The binder covers a largely helical surface of its target, a winged helix DNA-binding domain-containing protein. The patch runs from helices in the first half of the target's chain to a long helix near its C-terminus, and it mixes nonpolar side chains with polar and charged ones. All structures and binding effects described here come from computation, so experiments might show something different.

Target sequence: MKNIISNINKAFDHRIRLGIMSVLMVNEYADFTTLKELLGATDGNIASHVKALEKADYIKVEKSFIDRKPNTRYSATKSGRQDFQKHIDAIENLLKKNYKKS

Starting design, a 91-residue minibinder: SPLKYLLLIIDFIAVIARVNVDSAVRFMLYLKRKSPRLFEILTKGPGVGKHIAAAFARNGVSKENARRVLDRMRDYFSEETKKNIEDFINQ

This is the structural model for those sequences.
Amino acid sequence: MKNIISNINKAFDHRIRLGIMSVLMVNEYADFTTLKELLGATDGNIASHVKALEKADYIKVEKSFIDRKPNTRYSATKSGRQDFQKHIDAIENLLKKNYKKS
Amino acid sequence: SPLKYLLLIIDFIAVIARVNVDSAVRFMLYLKRKSPRLFEILTKGPGVGKHIAAAFARNGVSKENARRVLDRMRDYFSEETKKNIEDFINQ
């Protein structure tokens, strides 16, 4: 059908999910507190969006212990990085066709 | 409207800049590397500076953090964009 329009990824069409992926594209890892601080969002808001991105296989959640203390960190998967870049490319193409008149 | 996607990116940059200017700058430089046409629009597009200033206001970006973004990205911003951000800082 309309493959160009389908390149806009609805998973990234939300502010906080776009923000989470953007942070993970430029930071190898981030923990929950870092994402919350960077995005200025509530605990529940971050947790729900992380869960959605994990379900989509766009981020990886790594639970570990450092010096016997729990440590949870997030990173973008290969699939997440590729689809985020496709999303950015789609936005660039739409703007290239239409923005110069603004 | 294609403009809404640009505004989402601008809004995200403001959201991050509120609390961590370095991460906001790194994301803009990621765009420069990976999507240079989008980066050009973001930094030099006509009217973009007004959208950046509005996003800073809407998201509660401090005058100090706005100054830091401006200073870090000064060489990439058009004169119009710099003026609009300076106007926000000095209001």

Each variant adds a mutation to the running best, initially the starting design, and is compared with it.

Binder P36, in helix 3, only grazes target E92. What does P36->Y do?

Result: Predicted affinity is about the same, and proline stays. Tyrosine also just grazes E92, so its ring seems to find little to pack against. Binder S35 switches its hydrogen bond from target Q85 to E92, and binder P46 loses its backbone hydrogen bond to target Y99.

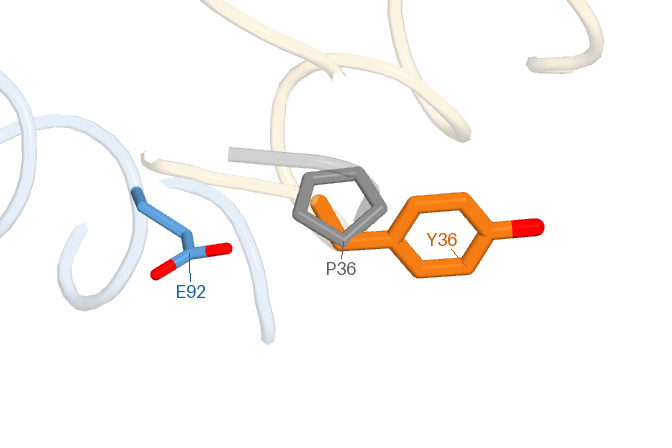
P36->Y is shown with target E92, with the old side chain in gray, the new one in orange and the target in blue. Dashes in these pictures mark polar contacts in a single prediction; a bond that most other predictions lack is treated as absent in the text.

Binder A57, in helix 4, makes no lasting contact with the target. How does A57->S fare?

Result: Predicted binding hardly changes, and alanine is kept. Serine makes no lasting contact either, presumably because its hydroxyl is too far from the target.

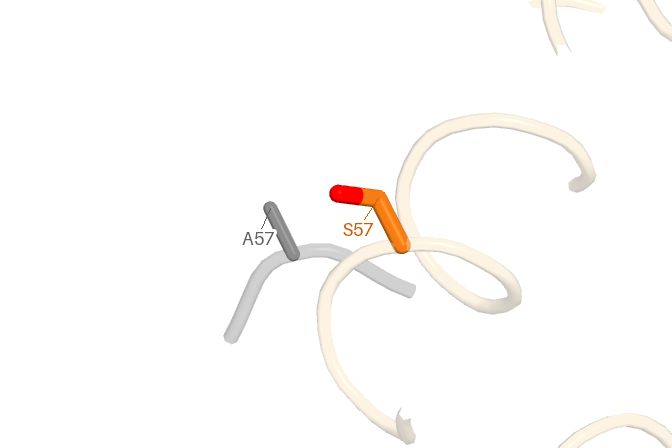
A57->S is shown, with no target residue near enough to draw.

Binder S35, in the loop between helices 2 and 3, hydrogen-bonds to target Q85. What follows from S35->L?

Result: The variant is predicted to bind worse and is set aside. Its placement on the target is too uncertain for contacts to be read. One possibility is that leucine is too bulky for this short loop against the target's long helix.

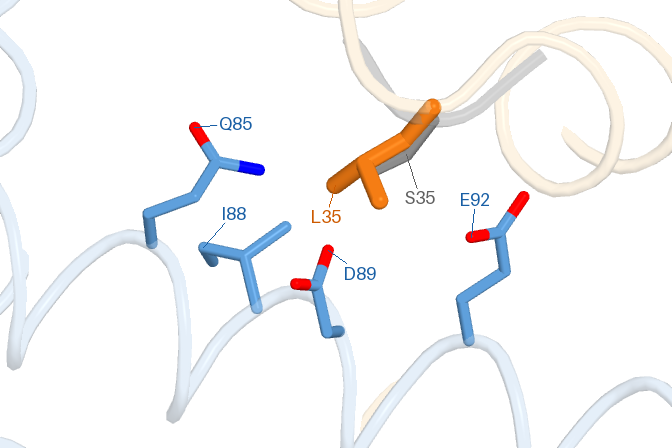
S35->L is shown with target Q85, I88, D89 and E92.

What if the same serine, with its hydrogen bond to target Q85, is changed by S35->V?

Result: Predicted affinity holds level, so serine remains. Valine rests against target I88, D89 and E92. Being shorter than leucine, it may fit more easily, and its packing may make up for the missing hydrogen bond.

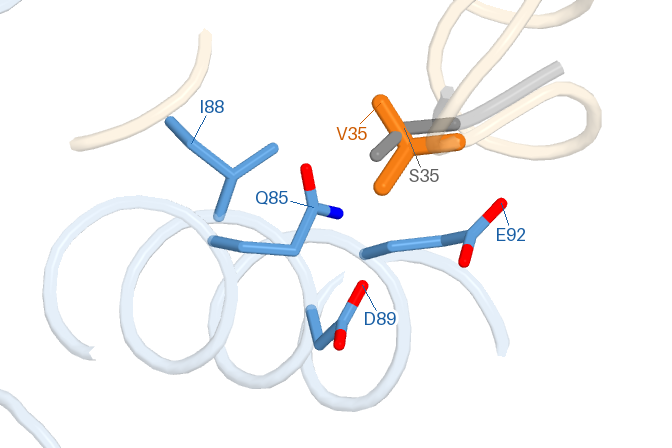
S35->V is shown with target Q85, I88, D89 and E92.

Binder L8, in helix 1, brushes target R15 and L18. How does L8->Q compare?

Result: Predicted affinity rises, and this variant becomes the running best. Glutamine hydrogen-bonds to target D13. An amide probably suits this charged part of the surface better than a leucine with little to pack against.

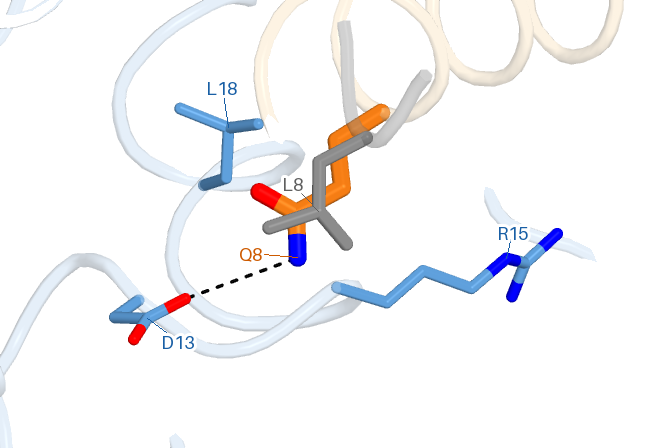
L8->Q is shown with target D13, R15 and L18.

In the running best, binder S35 hydrogen-bonds to target Q85 and D89. What happens when S35->G removes the side chain?

Result: Predicted affinity is essentially unchanged, and serine is retained. Glycine lightly contacts target I88 and E92, while binder L38 takes over from binder I9 in packing against target I91. The serine's hydrogen bonds appear dispensable, which points to size or shape as leucine's problem here.

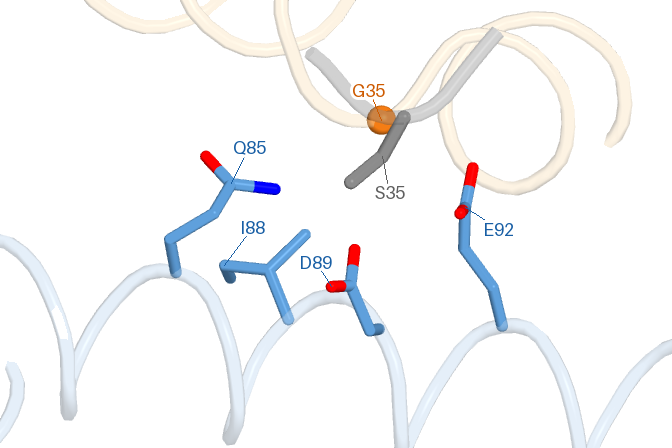
S35->G is shown with target Q85, I88, D89 and E92.

Binder N20, in the loop after helix 1, lies against target L38. What is the effect of N20->V?

Result: The variant is predicted to bind about as well and is not carried forward. Valine has no persistent target contact. Binder F12 trades target V23 for L18, binder I16 picks up V23, and binder S23 hydrogen-bonds to target N27. These gains and losses may roughly cancel.

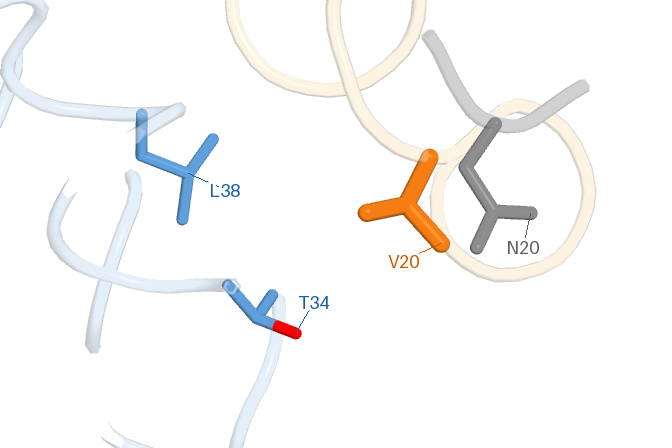
N20->V is shown with target T34 and L38.

Binder L6, in helix 1, nestles against target L95 and Y99. What does L6->H do?

Result: Predicted affinity falls sharply, and leucine stays. No reliable bound arrangement emerges. A likely reason is that histidine's rigid, polar ring is a poor match for the hydrophobic surface that leucine covers.

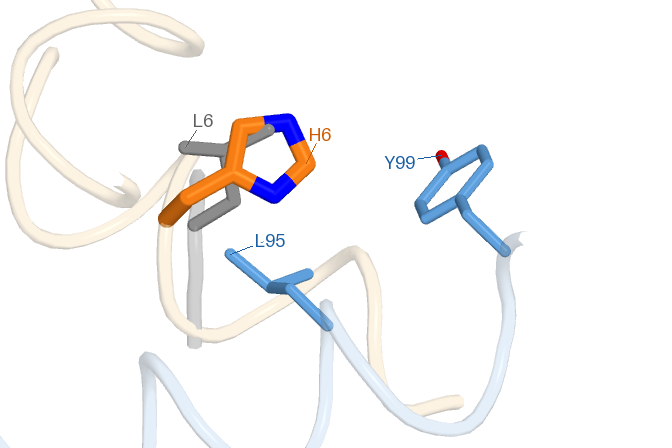
L6->H is shown with target L95 and Y99.

Farther along helix 1, binder V15 sits against target L39. How does V15->M fare?

Result: This variant is predicted to bind better and becomes the running best, carrying Q8 and M15. Methionine meets the same target L39, so the contacts alone do not explain the gain. Its longer, flexible chain may fit more closely, and it generally favors a helix more than valine does.

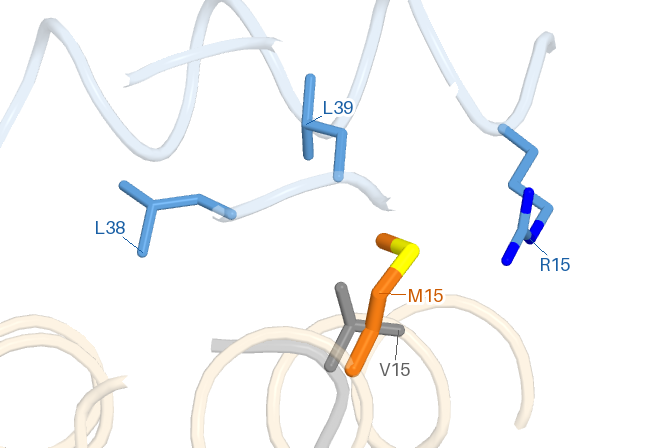
V15->M is shown with target R15, L38 and L39.

Binder L6 still contacts target L95 and Y99. What comes of L6->M?

Result: There is little change in predicted affinity, and leucine is kept. Methionine holds the contact with L95 but not with Y99. Taken with histidine, this suggests that the position needs nonpolar character more than one exact shape.

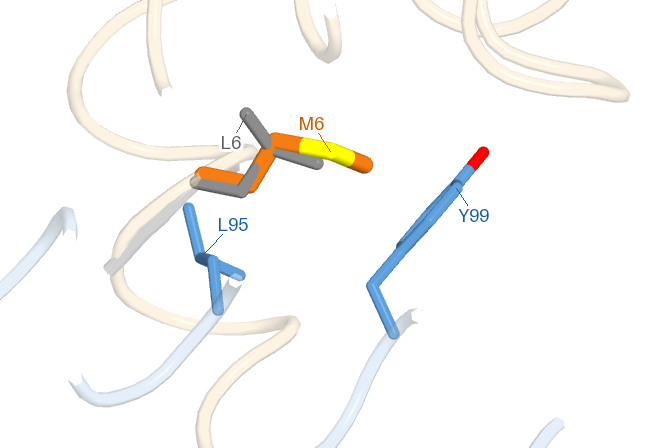
L6->M is shown with target L95 and Y99.

Binder F12, in the middle of helix 1, lies across target G19, S22, V23 and L39. What happens with F12->V?

Result: Predicted affinity is much higher, and V12 joins Q8 and M15 in the running best. Valine settles against target L18 and G19. Elsewhere, binder I16 reaches target V23, binder R18 hydrogen-bonds to the backbone of target E37, and binder S23 hydrogen-bonds to target N27. The phenyl ring may prop the surfaces apart, whereas a smaller side chain opposite the target's glycine could let them close.

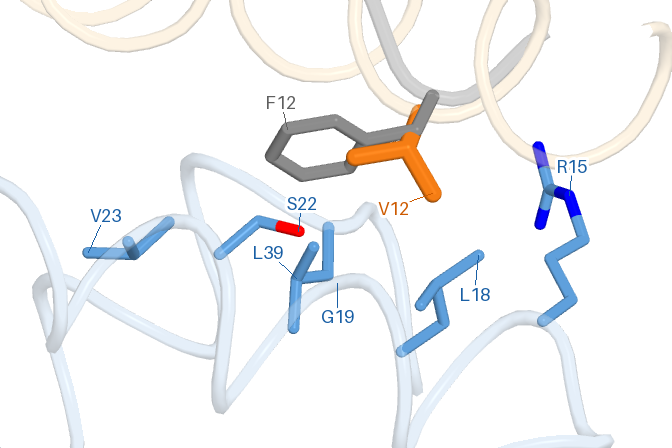
F12->V is shown with target R15, L18, G19, S22, V23 and L39.

Binder R18, late in helix 1, now hydrogen-bonds to the backbone of target E37. How does R18->G compare?

Result: Predicted binding is about the same, and arginine remains. Glycine has no stable contact with the target, so that hydrogen bond probably contributes little and is unlikely to explain the gain from V12.

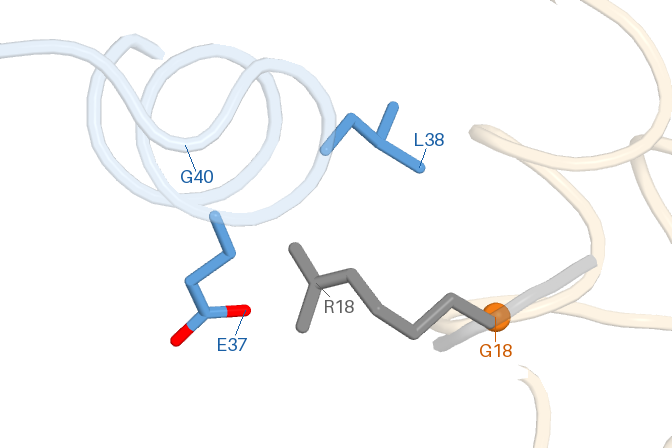
R18->G is shown with target E37, L38 and G40.

Binder G45, in the loop after helix 3, skims target Y99. What does G45->V change?

Result: Predicted affinity stays level, and glycine is retained. Valine packs against Y99, and binder R37 gains a hydrogen bond to that tyrosine's backbone while no longer sitting close to the like charge of target K96. Binder P46, however, loses its backbone hydrogen bond to Y99, which may offset those gains.

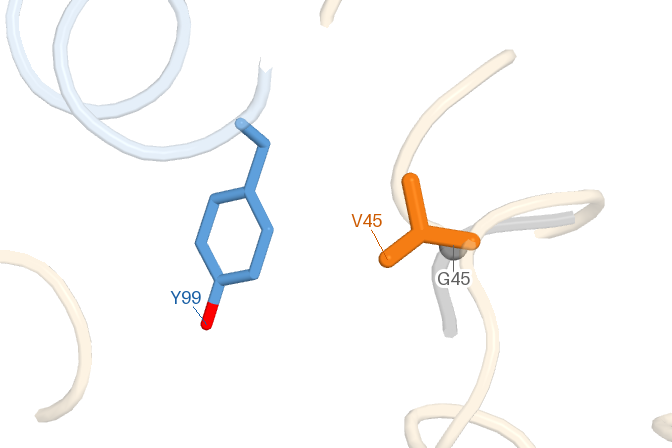
G45->V is shown with target Y99.

Binder F27, in helix 2, presses against target S22, V26 and F84. What is the effect of F27->I?

Result: The variant is predicted to bind much like the running best, which keeps phenylalanine. Isoleucine holds S22 and V26 but loses F84. Binder I16 moves from target V23 to L39, binder V12 and P46 gain packing with target R15 and Y99 respectively, and binder S23 loses its hydrogen bond to target N27. An aromatic ring seems optional here.

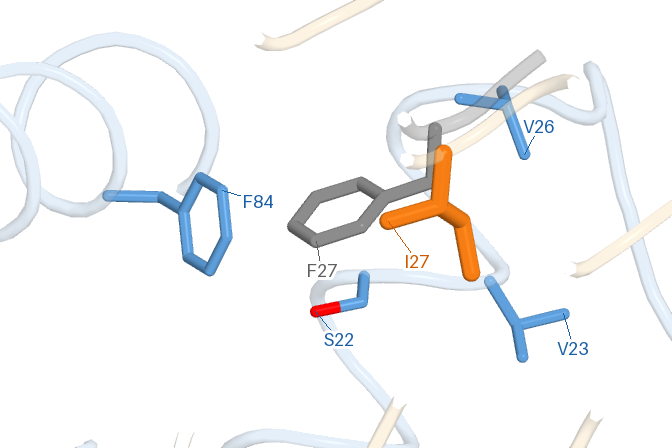
F27->I is shown with target S22, V23, V26 and F84.

Binder L3, near the start of helix 1, makes only glancing contact with target L95 and Y99. How does L3->F fare?

Result: Predicted affinity barely moves, and leucine stays. Phenylalanine only brushes L95, and binder L6 loses its packing against Y99. The position is probably too peripheral for a larger side chain to bury much surface.

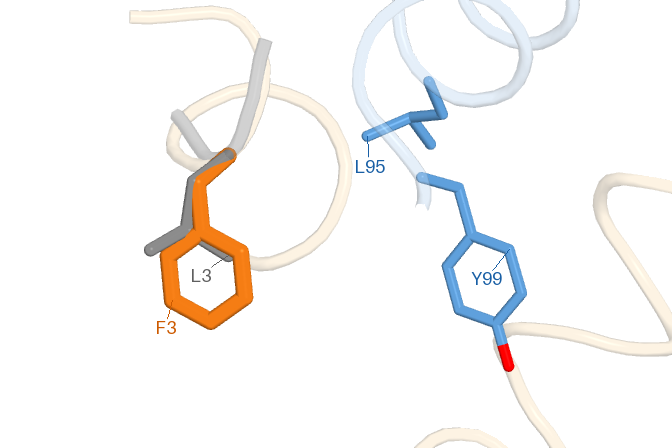
L3->F is shown with target L95 and Y99.

Binder Y5, in helix 1, tucks against target I8, I91 and L94. What happens when Y5->F removes its hydroxyl?

Result: Predicted affinity is about equal, and tyrosine is kept. Phenylalanine contacts the same target residues, suggesting that the ring does the work on this nonpolar patch.

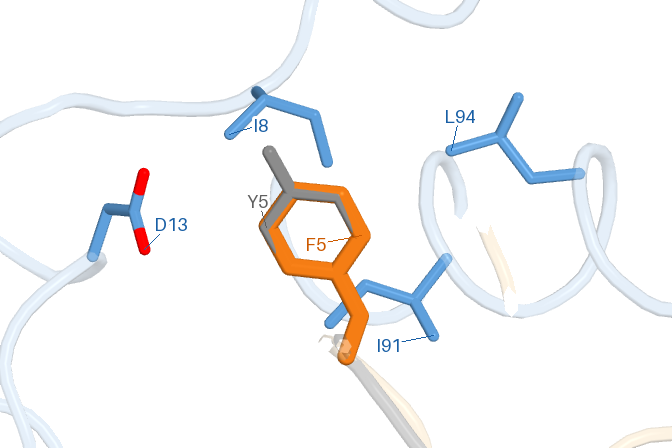
Y5->F is shown with target I8, D13, I91 and L94.

The best design overall is L8->Q + F12->V + V15->M, with all its mutations in helix 1. It is predicted to bind far better than the starting design, and its interface is modelled with confidence.

Final sequence: SPLKYLLQIIDVIAMIARVNVDSAVRFMLYLKRKSPRLFEILTKGPGVGKHIAAAFARNGVSKENARRVLDRMRDYFSEETKKNIEDFINQ

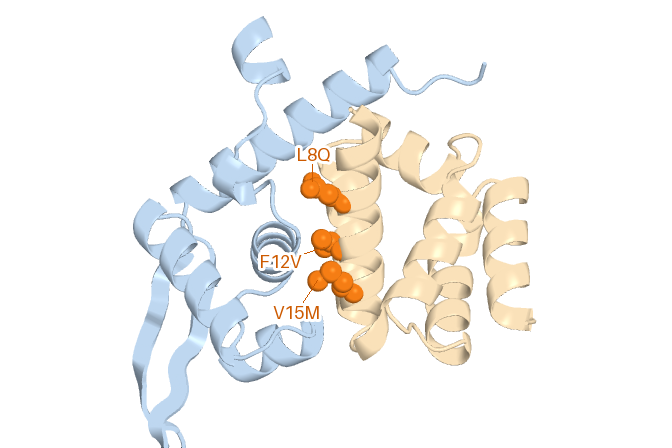
The whole final complex is shown with the target in pale blue, the binder in pale orange and the side chains that differ from the start as orange spheres.

Against this target, the predictions favor a closely fitted helix 1. That means a polar side chain such as glutamine at binder position 8 to hydrogen-bond with target D13, a small nonpolar one at 12 opposite target L18 and G19, and methionine over valine at 15 against target L39. Binder position 6 is best kept hydrophobic against target L95, with leucine or methionine. Either tyrosine or phenylalanine serves at 5, and either phenylalanine or isoleucine at 27.

The modelled interface also includes salt bridges from binder K4 and D11 to target D13 and R15 respectively, binder Y30 against target M25, V26 and F84, and backbone hydrogen bonds from binder R37 and L38 to target E92, though no variant tests these positions. The mutations tried at binder positions 3, 18, 20, 36, 45 and 57 make little predicted difference. The predictions argue against histidine at binder position 6, a bulky phenyl ring at 12, and leucine at 35, where the smaller serine, valine and glycine are all tolerated.